# Mutating a minibinder against an L7Ae family protein

The surface that this binder covers is mostly helical, formed where the target's N-terminal region meets helices from later in the chain. It offers methionine, leucine and phenylalanine side chains, interspersed with small, polar and charged residues. The target is a ribosomal L7Ae/L30e/S12e/Gadd45 family protein from Oceanirhabdus, and its partner is a helical minibinder of 64 residues.

Target sequence: MNKFYNLIGMAKKAGKVSVGYNKCEEAILVNRSSLIITSEELSQNSLKKFKNSCEKHNVKMILNASSEELRRLLGKDKMIKVVSIDNKGFARKLWELWQEDIKCGGDHIDKN

Starting binder sequence: DIDLDDLRNDSDIEALLRASSRGREFIRYIRENNPDLRDDRDIVRYIIEIFREDGGDLIAVLLA

The predicted pose of the binder on its target:
Amino acid sequence: MNKFYNLIGMAKKAGKVSVGYNKCEEAILVNRSSLIITSEELSQNSLKKFKNSCEKHNVKMILNASSEELRRLLGKDKMIKVVSIDNKGFARKLWELWQEDIKCGGDHIDKN
Amino acid sequence: DIDLDDLRNDSDIEALLRASSRGREFIRYIRENNPDLRDDRDIVRYIIEIFREDGGDLIAVLLA
Repeated sequence: MNKFYNLIGMAKKAGKVSVGYNKCEEAILVNRSSLIITSEELSQNSLKKFKNSCEKHNVKMILNASSEELRRLLGKDKMIKVVSIDNKGFARKLWELWQEDIKCGGDHIDKN
Repeated sequence: DIDLDDLRNDSDIEALLRASSRGREFIRYIRENNPDLRDDRDIVRYIIEIFREDGGDLIAVLLA
């Protein structure tokens, strides 16, 4: 799972991450967002609103990302409950890494 | 004019990663956050492996 959060950090260094409810909602509405990642701390009401917006704008969502990892990797003391990945290359790879981790329960690196 | 399909081997992608300011920022970020990756070659390989199946996405991010 460390690759997933490391890749989010790389996207932030490239200037391709929006952080927080208002910026993420704006990114969805103006079609800048390629992927929404919500943390486990996001309220159910806010999550429902993001689900609706993402569905209307055809934006994929990742749910229940670690809020601790997001704070550490993004270098913020702010309450980070939702981020938007505003680049298709990063978004596609983050989606793939998340799906691989869910399917295999961990590290899915081709070895041997 | 670089055709992204012509960047097929890791050596070409590695050279692009090391040469760009964005690529050097990625290397620095991974080094700072992954202390078991001390050698620059290991860090570069780690970054390339993140994008492995979609190597075009790494090249596009580095060139954008």

On the target, the site takes in residues between M1 and A14, the pair R72 and L73, and a stretch from G89 to L97. All structures and effects on binding described here come from computation, not from experiment. Each candidate is made from the current lead, initially the starting design, and compared with it. Mutations always refer to the binder.

## Candidate 1: I50E

Glutamate replaces I50 in helix 4. The starting design cannot be placed reliably on the target, so the isoleucine has no assignable partners.

The modelled interface deteriorates, and the mutation is dropped. This candidate's placement is also uncertain, leaving no contacts to explain the result.

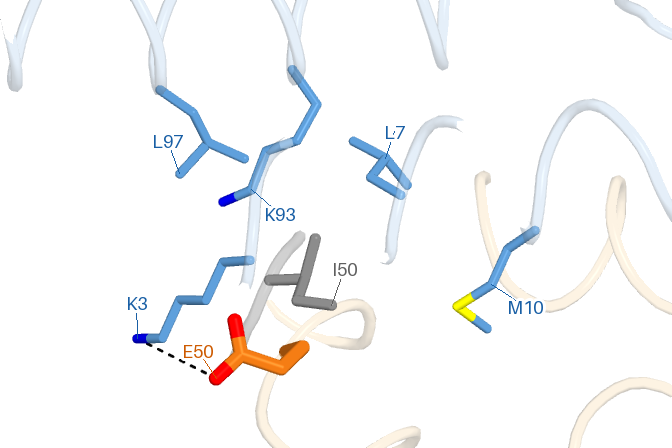
I50E, with the old side chain in gray, the new one in orange, and target residues K3, L7, M10, K93 and L97 in blue. Here and below, any dashes link polar atoms that lie close in one sampled model; only those that persist from model to model count as bonds in the text.

## Candidate 2: V61Y

In helix 5, V61, whose partners are likewise undefined, becomes a much larger tyrosine.

The modelled interface deteriorates, so valine stays. With no dependable binding geometry before or after, the cause remains open.

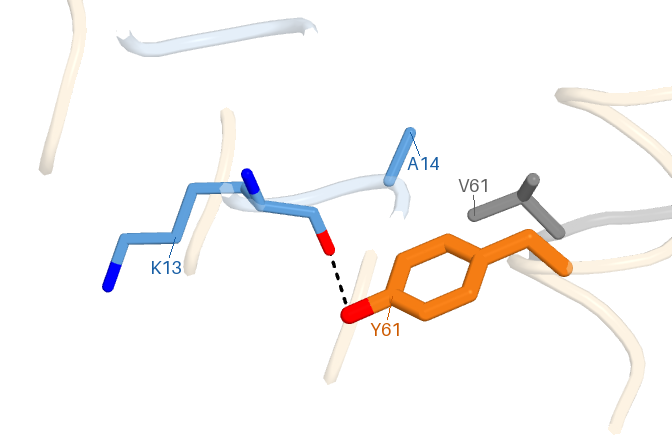
V61Y near target K13 and A14, with the old binder superimposed on the new pose.

## Candidate 3: Y29F

This mutation removes the hydroxyl from Y29 in helix 3, another residue without established contacts.

The modelled interface improves, and the candidate becomes the current lead. The binder now adopts a well-defined position, with F29 against target N6, G9, K13 and L73. A glycine in a helix leaves room for a ring to lie close to the backbone, while leucine and the stem of lysine supply nonpolar surface. Phenylalanine probably suits this spot because it has no hydroxyl to accommodate.

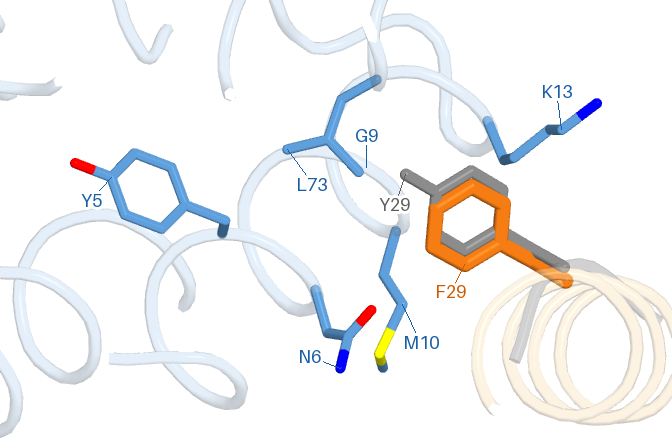
Y29F among target Y5, N6, G9, M10, K13 and L73.

## Candidate 4: Y46L

Leucine replaces Y46 in helix 4, which rests against target K3 and forms a hydrogen bond with target N6.

The modelled interface deteriorates sharply, and Y46 is kept. The binder no longer settles into a reliable position. Leucine is hydrophobic but offers neither a flat ring nor a hydroxyl, and one or both appear important here.

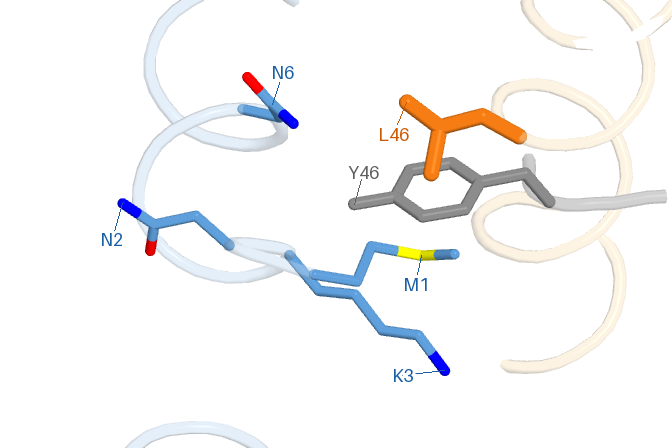
Y46L beside target M1, N2, K3 and N6.

## Candidate 5: R22F/F29Q/Y46D

Three contact residues change together. In helix 3, R22 touches target A14, and F29 covers target N6, G9, K13 and L73. In helix 4, Y46 engages target K3 and N6.

The modelled interface deteriorates greatly, and none of the mutations is retained. No trustworthy placement remains. Exchanging two interface rings for smaller polar groups is a plausible cause, although the three effects cannot be separated.

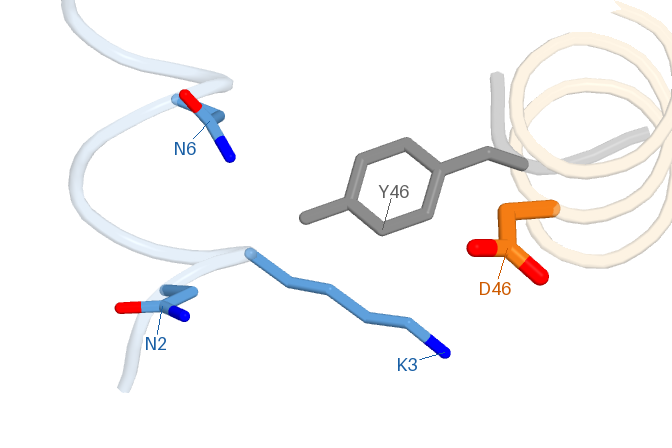
Y46D near target N2, K3 and N6, with the candidate overlaid on the earlier pose.

## Candidate 6: I50E/V61T

Two nonpolar residues become more polar. In the current lead, I50 lies against target K3 and L7, and V61 against target F90.

Here the modelled interface deteriorates severely, and the lead stands. The binder's position becomes uncertain. Glutamate might seem a good partner for target K3, but stripping water from a charge beside a leucine is costly. Threonine, though shaped like valine, may also be a poorer neighbour for the target's phenylalanine.

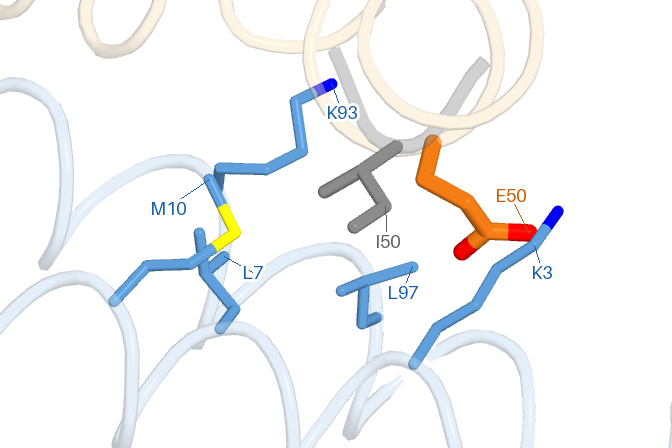
I50E overlaid on the earlier pose, with target K3, L7, M10, K93 and L97.

## Candidate 7: L4V/F26Y/E53G

Of the residues mutated, only F26 in helix 3 consistently touches the target, at M10, A14 and F90. L4 lies in helix 1 and E53 in a loop.

The modelled interface improves, and all three mutations are carried forward. Y26 retains only the contact with target M10, while V4 and G53 have no lasting partners. The backbone of binder F51 also loses a hydrogen bond to target K93. These contacts do not explain the gain, and no single mutation can be credited.

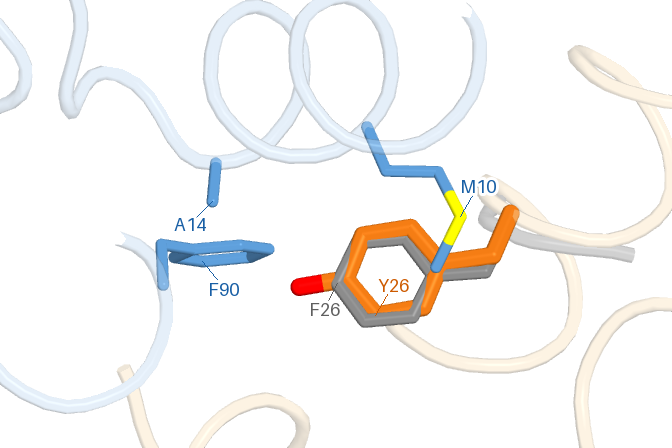
F26Y with target M10, A14 and F90.

## Candidate 8: Y46L

Leucine now replaces Y46 in the updated lead, where the tyrosine lies against target K3 and N6 and hydrogen-bonds to both, reaching K3 at its backbone.

The modelled interface deteriorates steeply, so tyrosine stays. The binder can still be placed, but L46 only grazes target K3 and N6, and binder F29 loses its contact with N6. The same result in two backgrounds suggests that this position needs tyrosine's reach and hydrogen bonding.

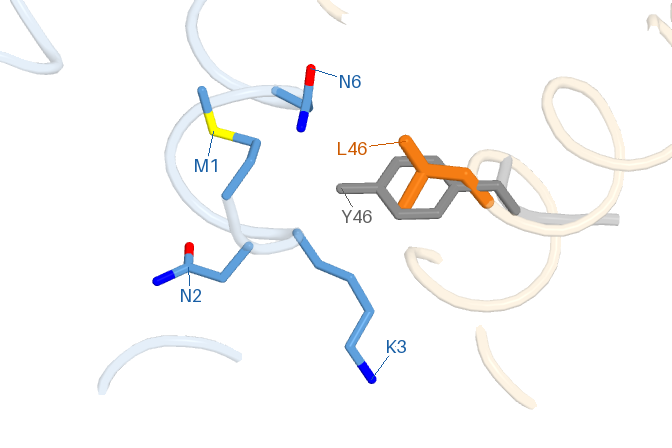
Y46L and the target's M1, N2, K3 and N6.

## Candidate 9: Y26K/E49V

Lysine replaces Y26, which contacts target M10, and valine replaces E49 in helix 4, which forms a salt bridge with target K3.

With this pair the modelled interface deteriorates greatly, and both are discarded. No reliable binding geometry emerges. One mutation puts a charge beside methionine and the other removes an ion pair. Both also make the binder more positive against a lysine-rich surface, so either could be responsible.

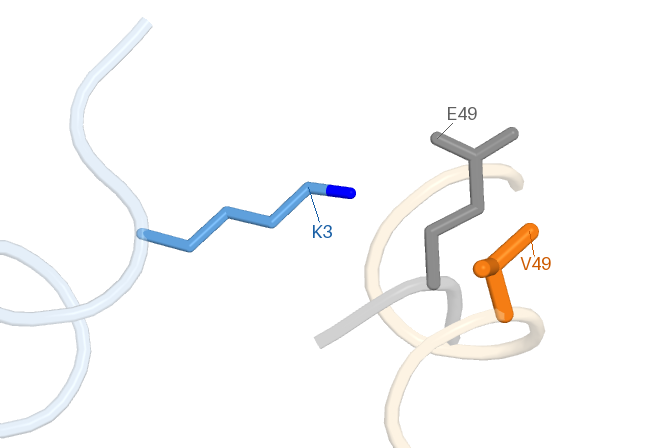
E49V near target K3, with the candidate superimposed on the earlier pose.

## Candidate 10: D57Y

Tyrosine replaces D57 in helix 5. The aspartate forms a salt bridge with target R92 but also sits near the negative charge of target E96.

The modelled interface improves, giving a new lead. Y57 rests on target G89 and hydrogen-bonds to target N87 and the backbone of F90. Binder D54 takes over the salt bridge with R92, binder E25 meets target K13, and binder Y26 bonds to the backbone of target M10. Binder I30 and F51 lose contact with target M10 and K93, respectively. The gain may come from relieving charge repulsion while adding a ring that can lie over glycine.

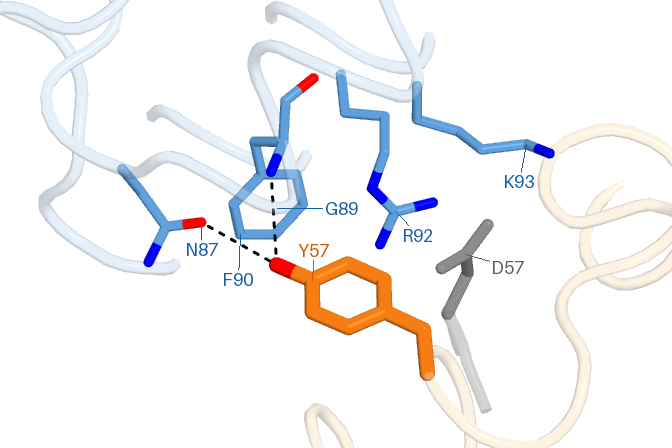
D57Y among target N87, G89, F90, R92 and K93.

## Candidate 11: F51I

F51 in helix 4, which sits against target L7 and M10, becomes isoleucine.

The modelled interface is essentially unchanged, and the lead keeps F51. I51 only brushes target M10, but binder Y26, I30 and L58 gain contacts with target K13, M10 and G89, respectively. Meanwhile, binder R22 and E25 lose their packing, and Y26 its hydrogen bond. These gains and losses may roughly cancel.

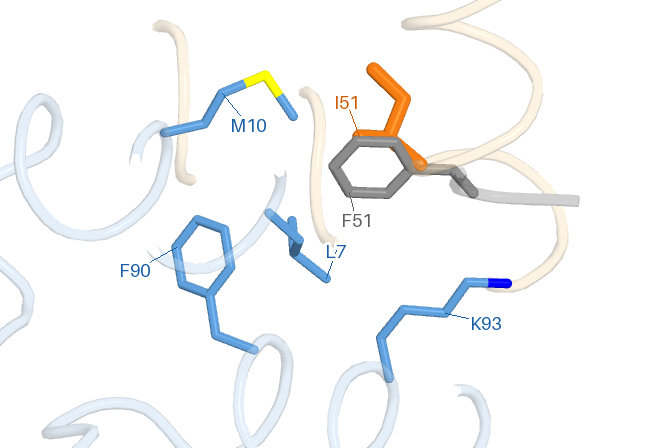
F51I with target L7, M10, F90 and K93.

## Candidate 12: S21P

Proline replaces S21, a helix 3 residue with no persistent target contact.

The modelled interface deteriorates, and serine is retained. P21 has no steady partner either, yet binder Y26 loses its hydrogen bond to the backbone of target M10. Proline restricts backbone geometry and may shift the helix that presents Y26.

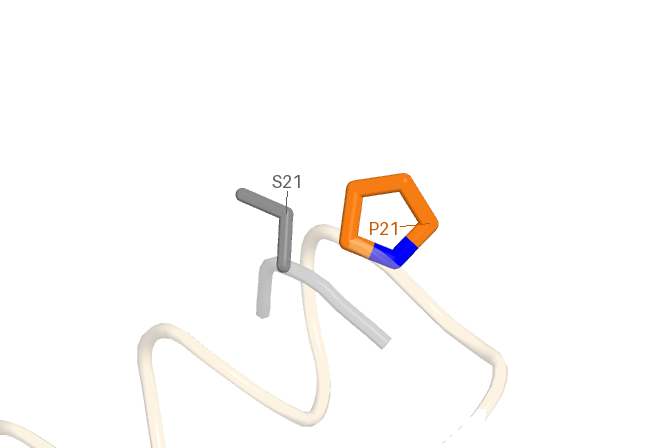
S21P, with no target residue near enough to be drawn.

## Candidate 13: R22Y/Y46L/F51E

These mutations span helices 3 and 4. Beforehand, R22 touches target A14, Y46 contacts target M1 and K3 while packing and hydrogen-bonding with N6, and F51 meets target L7 and M10.

The modelled interface deteriorates sharply, leaving the lead as it is. The binder cannot be positioned with confidence. Y46L could suffice, given its effect alone, and a carboxylate facing leucine and methionine may add a further penalty.

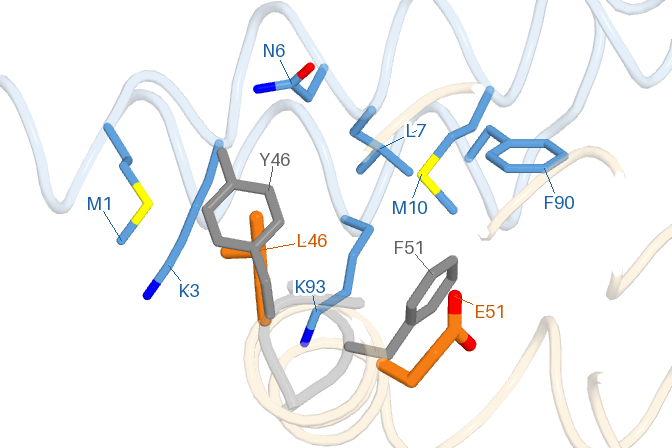
Y46L/F51E overlaid on the earlier pose, with target M1, K3, N6, L7, M10, F90 and K93.

## Candidate 14: N33R/Y46F/Y57W

N33 in helix 3 touches target L73 and bonds through its backbone to target R72. Y46 contacts target M1, K3 and N6, and Y57 engages target N87, G89 and F90.

Although both rings are replaced by other aromatics, the modelled interface deteriorates greatly, and the set is dropped. R33 keeps the old contacts and adds a bond to the backbone of target R72. F46 lies against target N2, K3 and N6, and W57 against target G89 and F90, but neither preserves the tyrosine's hydrogen bonds. Binder D54 gains a salt bridge with target K93, while binder F29 loses target M10. The missing hydrogen bonds are a plausible cause, though no mutation is tested separately.

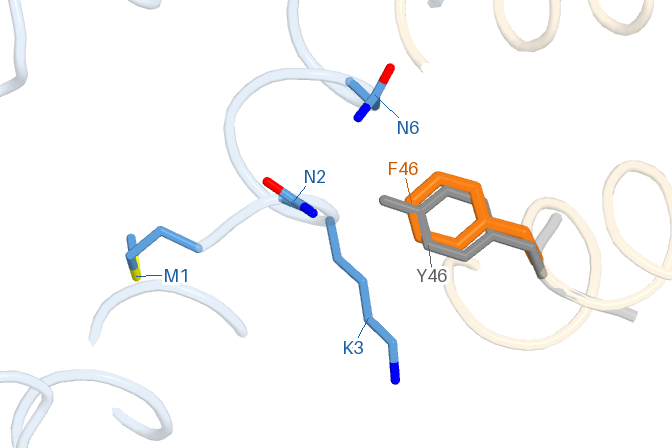
Y46F beside target M1, N2, K3 and N6.

## Candidate 15: R22M/F29V/D54E

In the current lead, R22 touches target A14, F29 spans target N6, G9, M10, K13 and L73, and the loop residue D54 pairs with target R92.

When all three change, the modelled interface deteriorates severely, and the lead is unchanged. M22 still meets target A14, but V29 reaches only target G9 and K13, and E54 scarcely contacts target K93 and E96. Polar contacts rearrange elsewhere, with binder E25 gaining a salt bridge to target K13 and binder R52 losing one to target E100. Valine's reduced coverage probably contributes, as may the lost pairing with target R92.

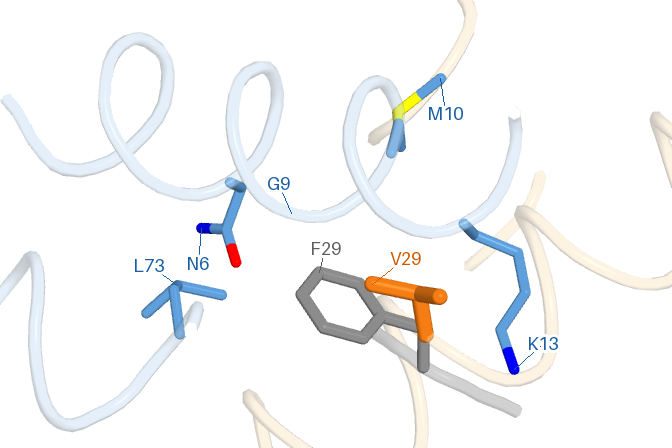
F29V among target N6, G9, M10, K13 and L73.

## Candidate 16: D36P/R52G

Both mutations fall in loops. D36 only skims target M1, whereas R52 forms a salt bridge with target E100 and bonds through its backbone to target K93.

The modelled interface improves, and the pair joins the lead. Neither new residue holds a target contact. Instead, binder I30 and I47 now meet target M10, and binder F51 moves from M10 to target K93. Binder E25 loses target K13, and Y26 loses its hydrogen bond. Proline stiffens a loop and glycine loosens one, so the helices may settle differently, but the individual contributions are unknown.

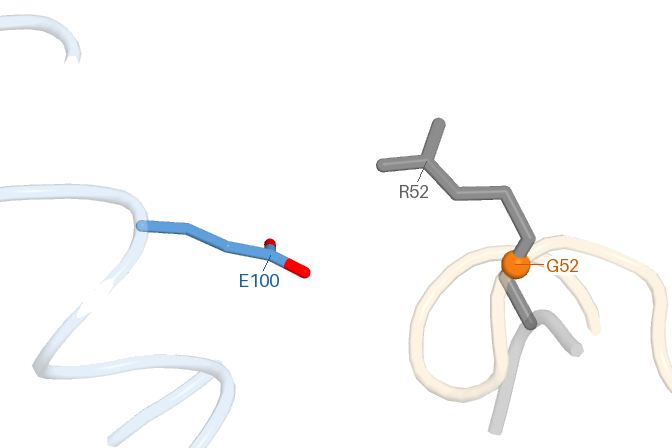
R52G with target E100.

## Candidate 17: A60E

Glutamate replaces A60 in helix 5, which has no regular partner on the target.

The modelled interface stays about the same, and alanine remains. E60 makes only glancing contact with target R92, while binder Y57 gains packing and a hydrogen bond with that arginine. Position 60 seems too peripheral for the added charge to matter much.

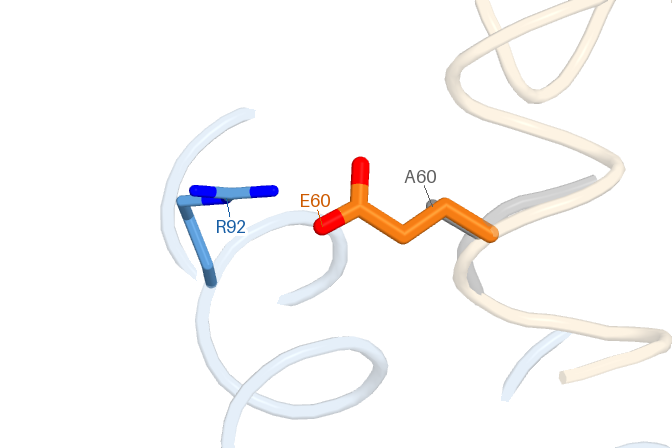
A60E near target R92.

## Candidate 18: F29E

Glutamate replaces the ring of F29, which covers target N6, G9, M10, K13 and L73.

The modelled interface deteriorates drastically, and F29 is kept. The binder loses its defined placement. Any attraction to target K13 is probably outweighed by lost packing and the cost of burying a charge.

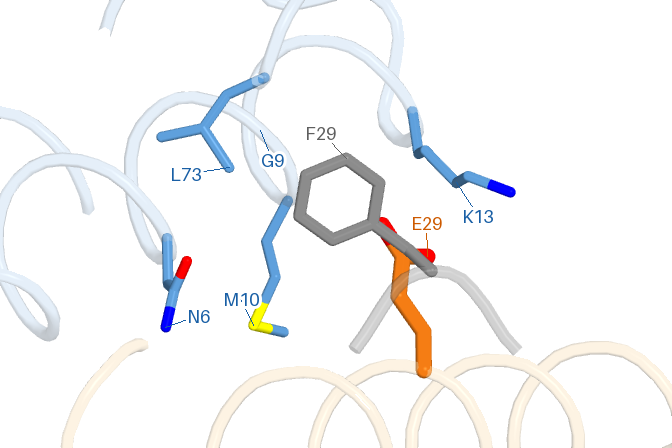
F29E among target N6, G9, M10, K13 and L73.

## The resulting design: L4V/F26Y/Y29F/D36P/R52G/E53G/D57Y

Candidate 16 is the best design overall. Its modelled interface is far better than that of the starting design and is predicted with confidence.

Final binder sequence: DIDVDDLRNDSDIEALLRASSRGREYIRFIRENNPPLRDDRDIVRYIIEIFGGDGGYLIAVLLA

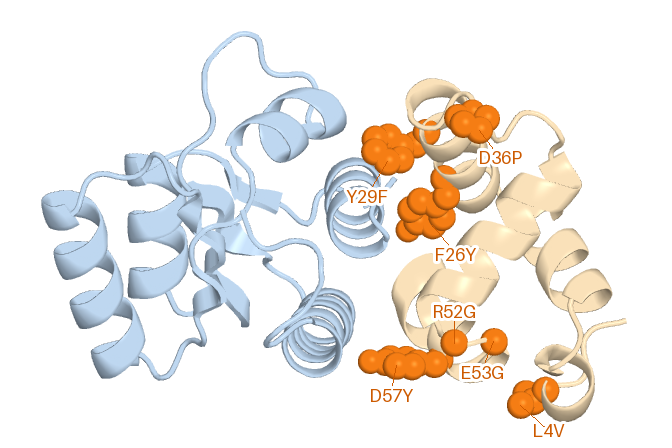
The final complex, with the target in pale blue, the binder in pale orange, and side chains that differ from the start as orange spheres.

## What this target wants from a binder

The predictions favor a nonpolar centre around target L7, M10 and F90. Binder Y26, I30, I47 and L62 surround M10, binder I50 and F51 cover L7, and binder V61 and L62 meet F90.

Three aromatic positions have the clearest support from single mutations. Position 29 favors phenylalanine, spread over target G9 and its neighbours. Position 46 favors tyrosine, which lies against target K3 and hydrogen-bonds to N6. Position 57 favors tyrosine over aspartate, although its partners shift, and in the final model it rests on target K93 and bonds to E96. Around this centre, binder E49 pairs with target K3, binder N33 and N34 bond to target R72 and N6, and binder R22 touches target A14.

The predictions disfavor a charge at position 29, leucine at 46 and proline at 21. Evidence drawn mostly from combined mutations also argues against charges at 26, 50 and 51, and against giving up the tyrosine hydrogen bonds. Peripheral salt bridges appear more negotiable, and the favored designs give some up while preserving the nonpolar centre and its aromatic contacts.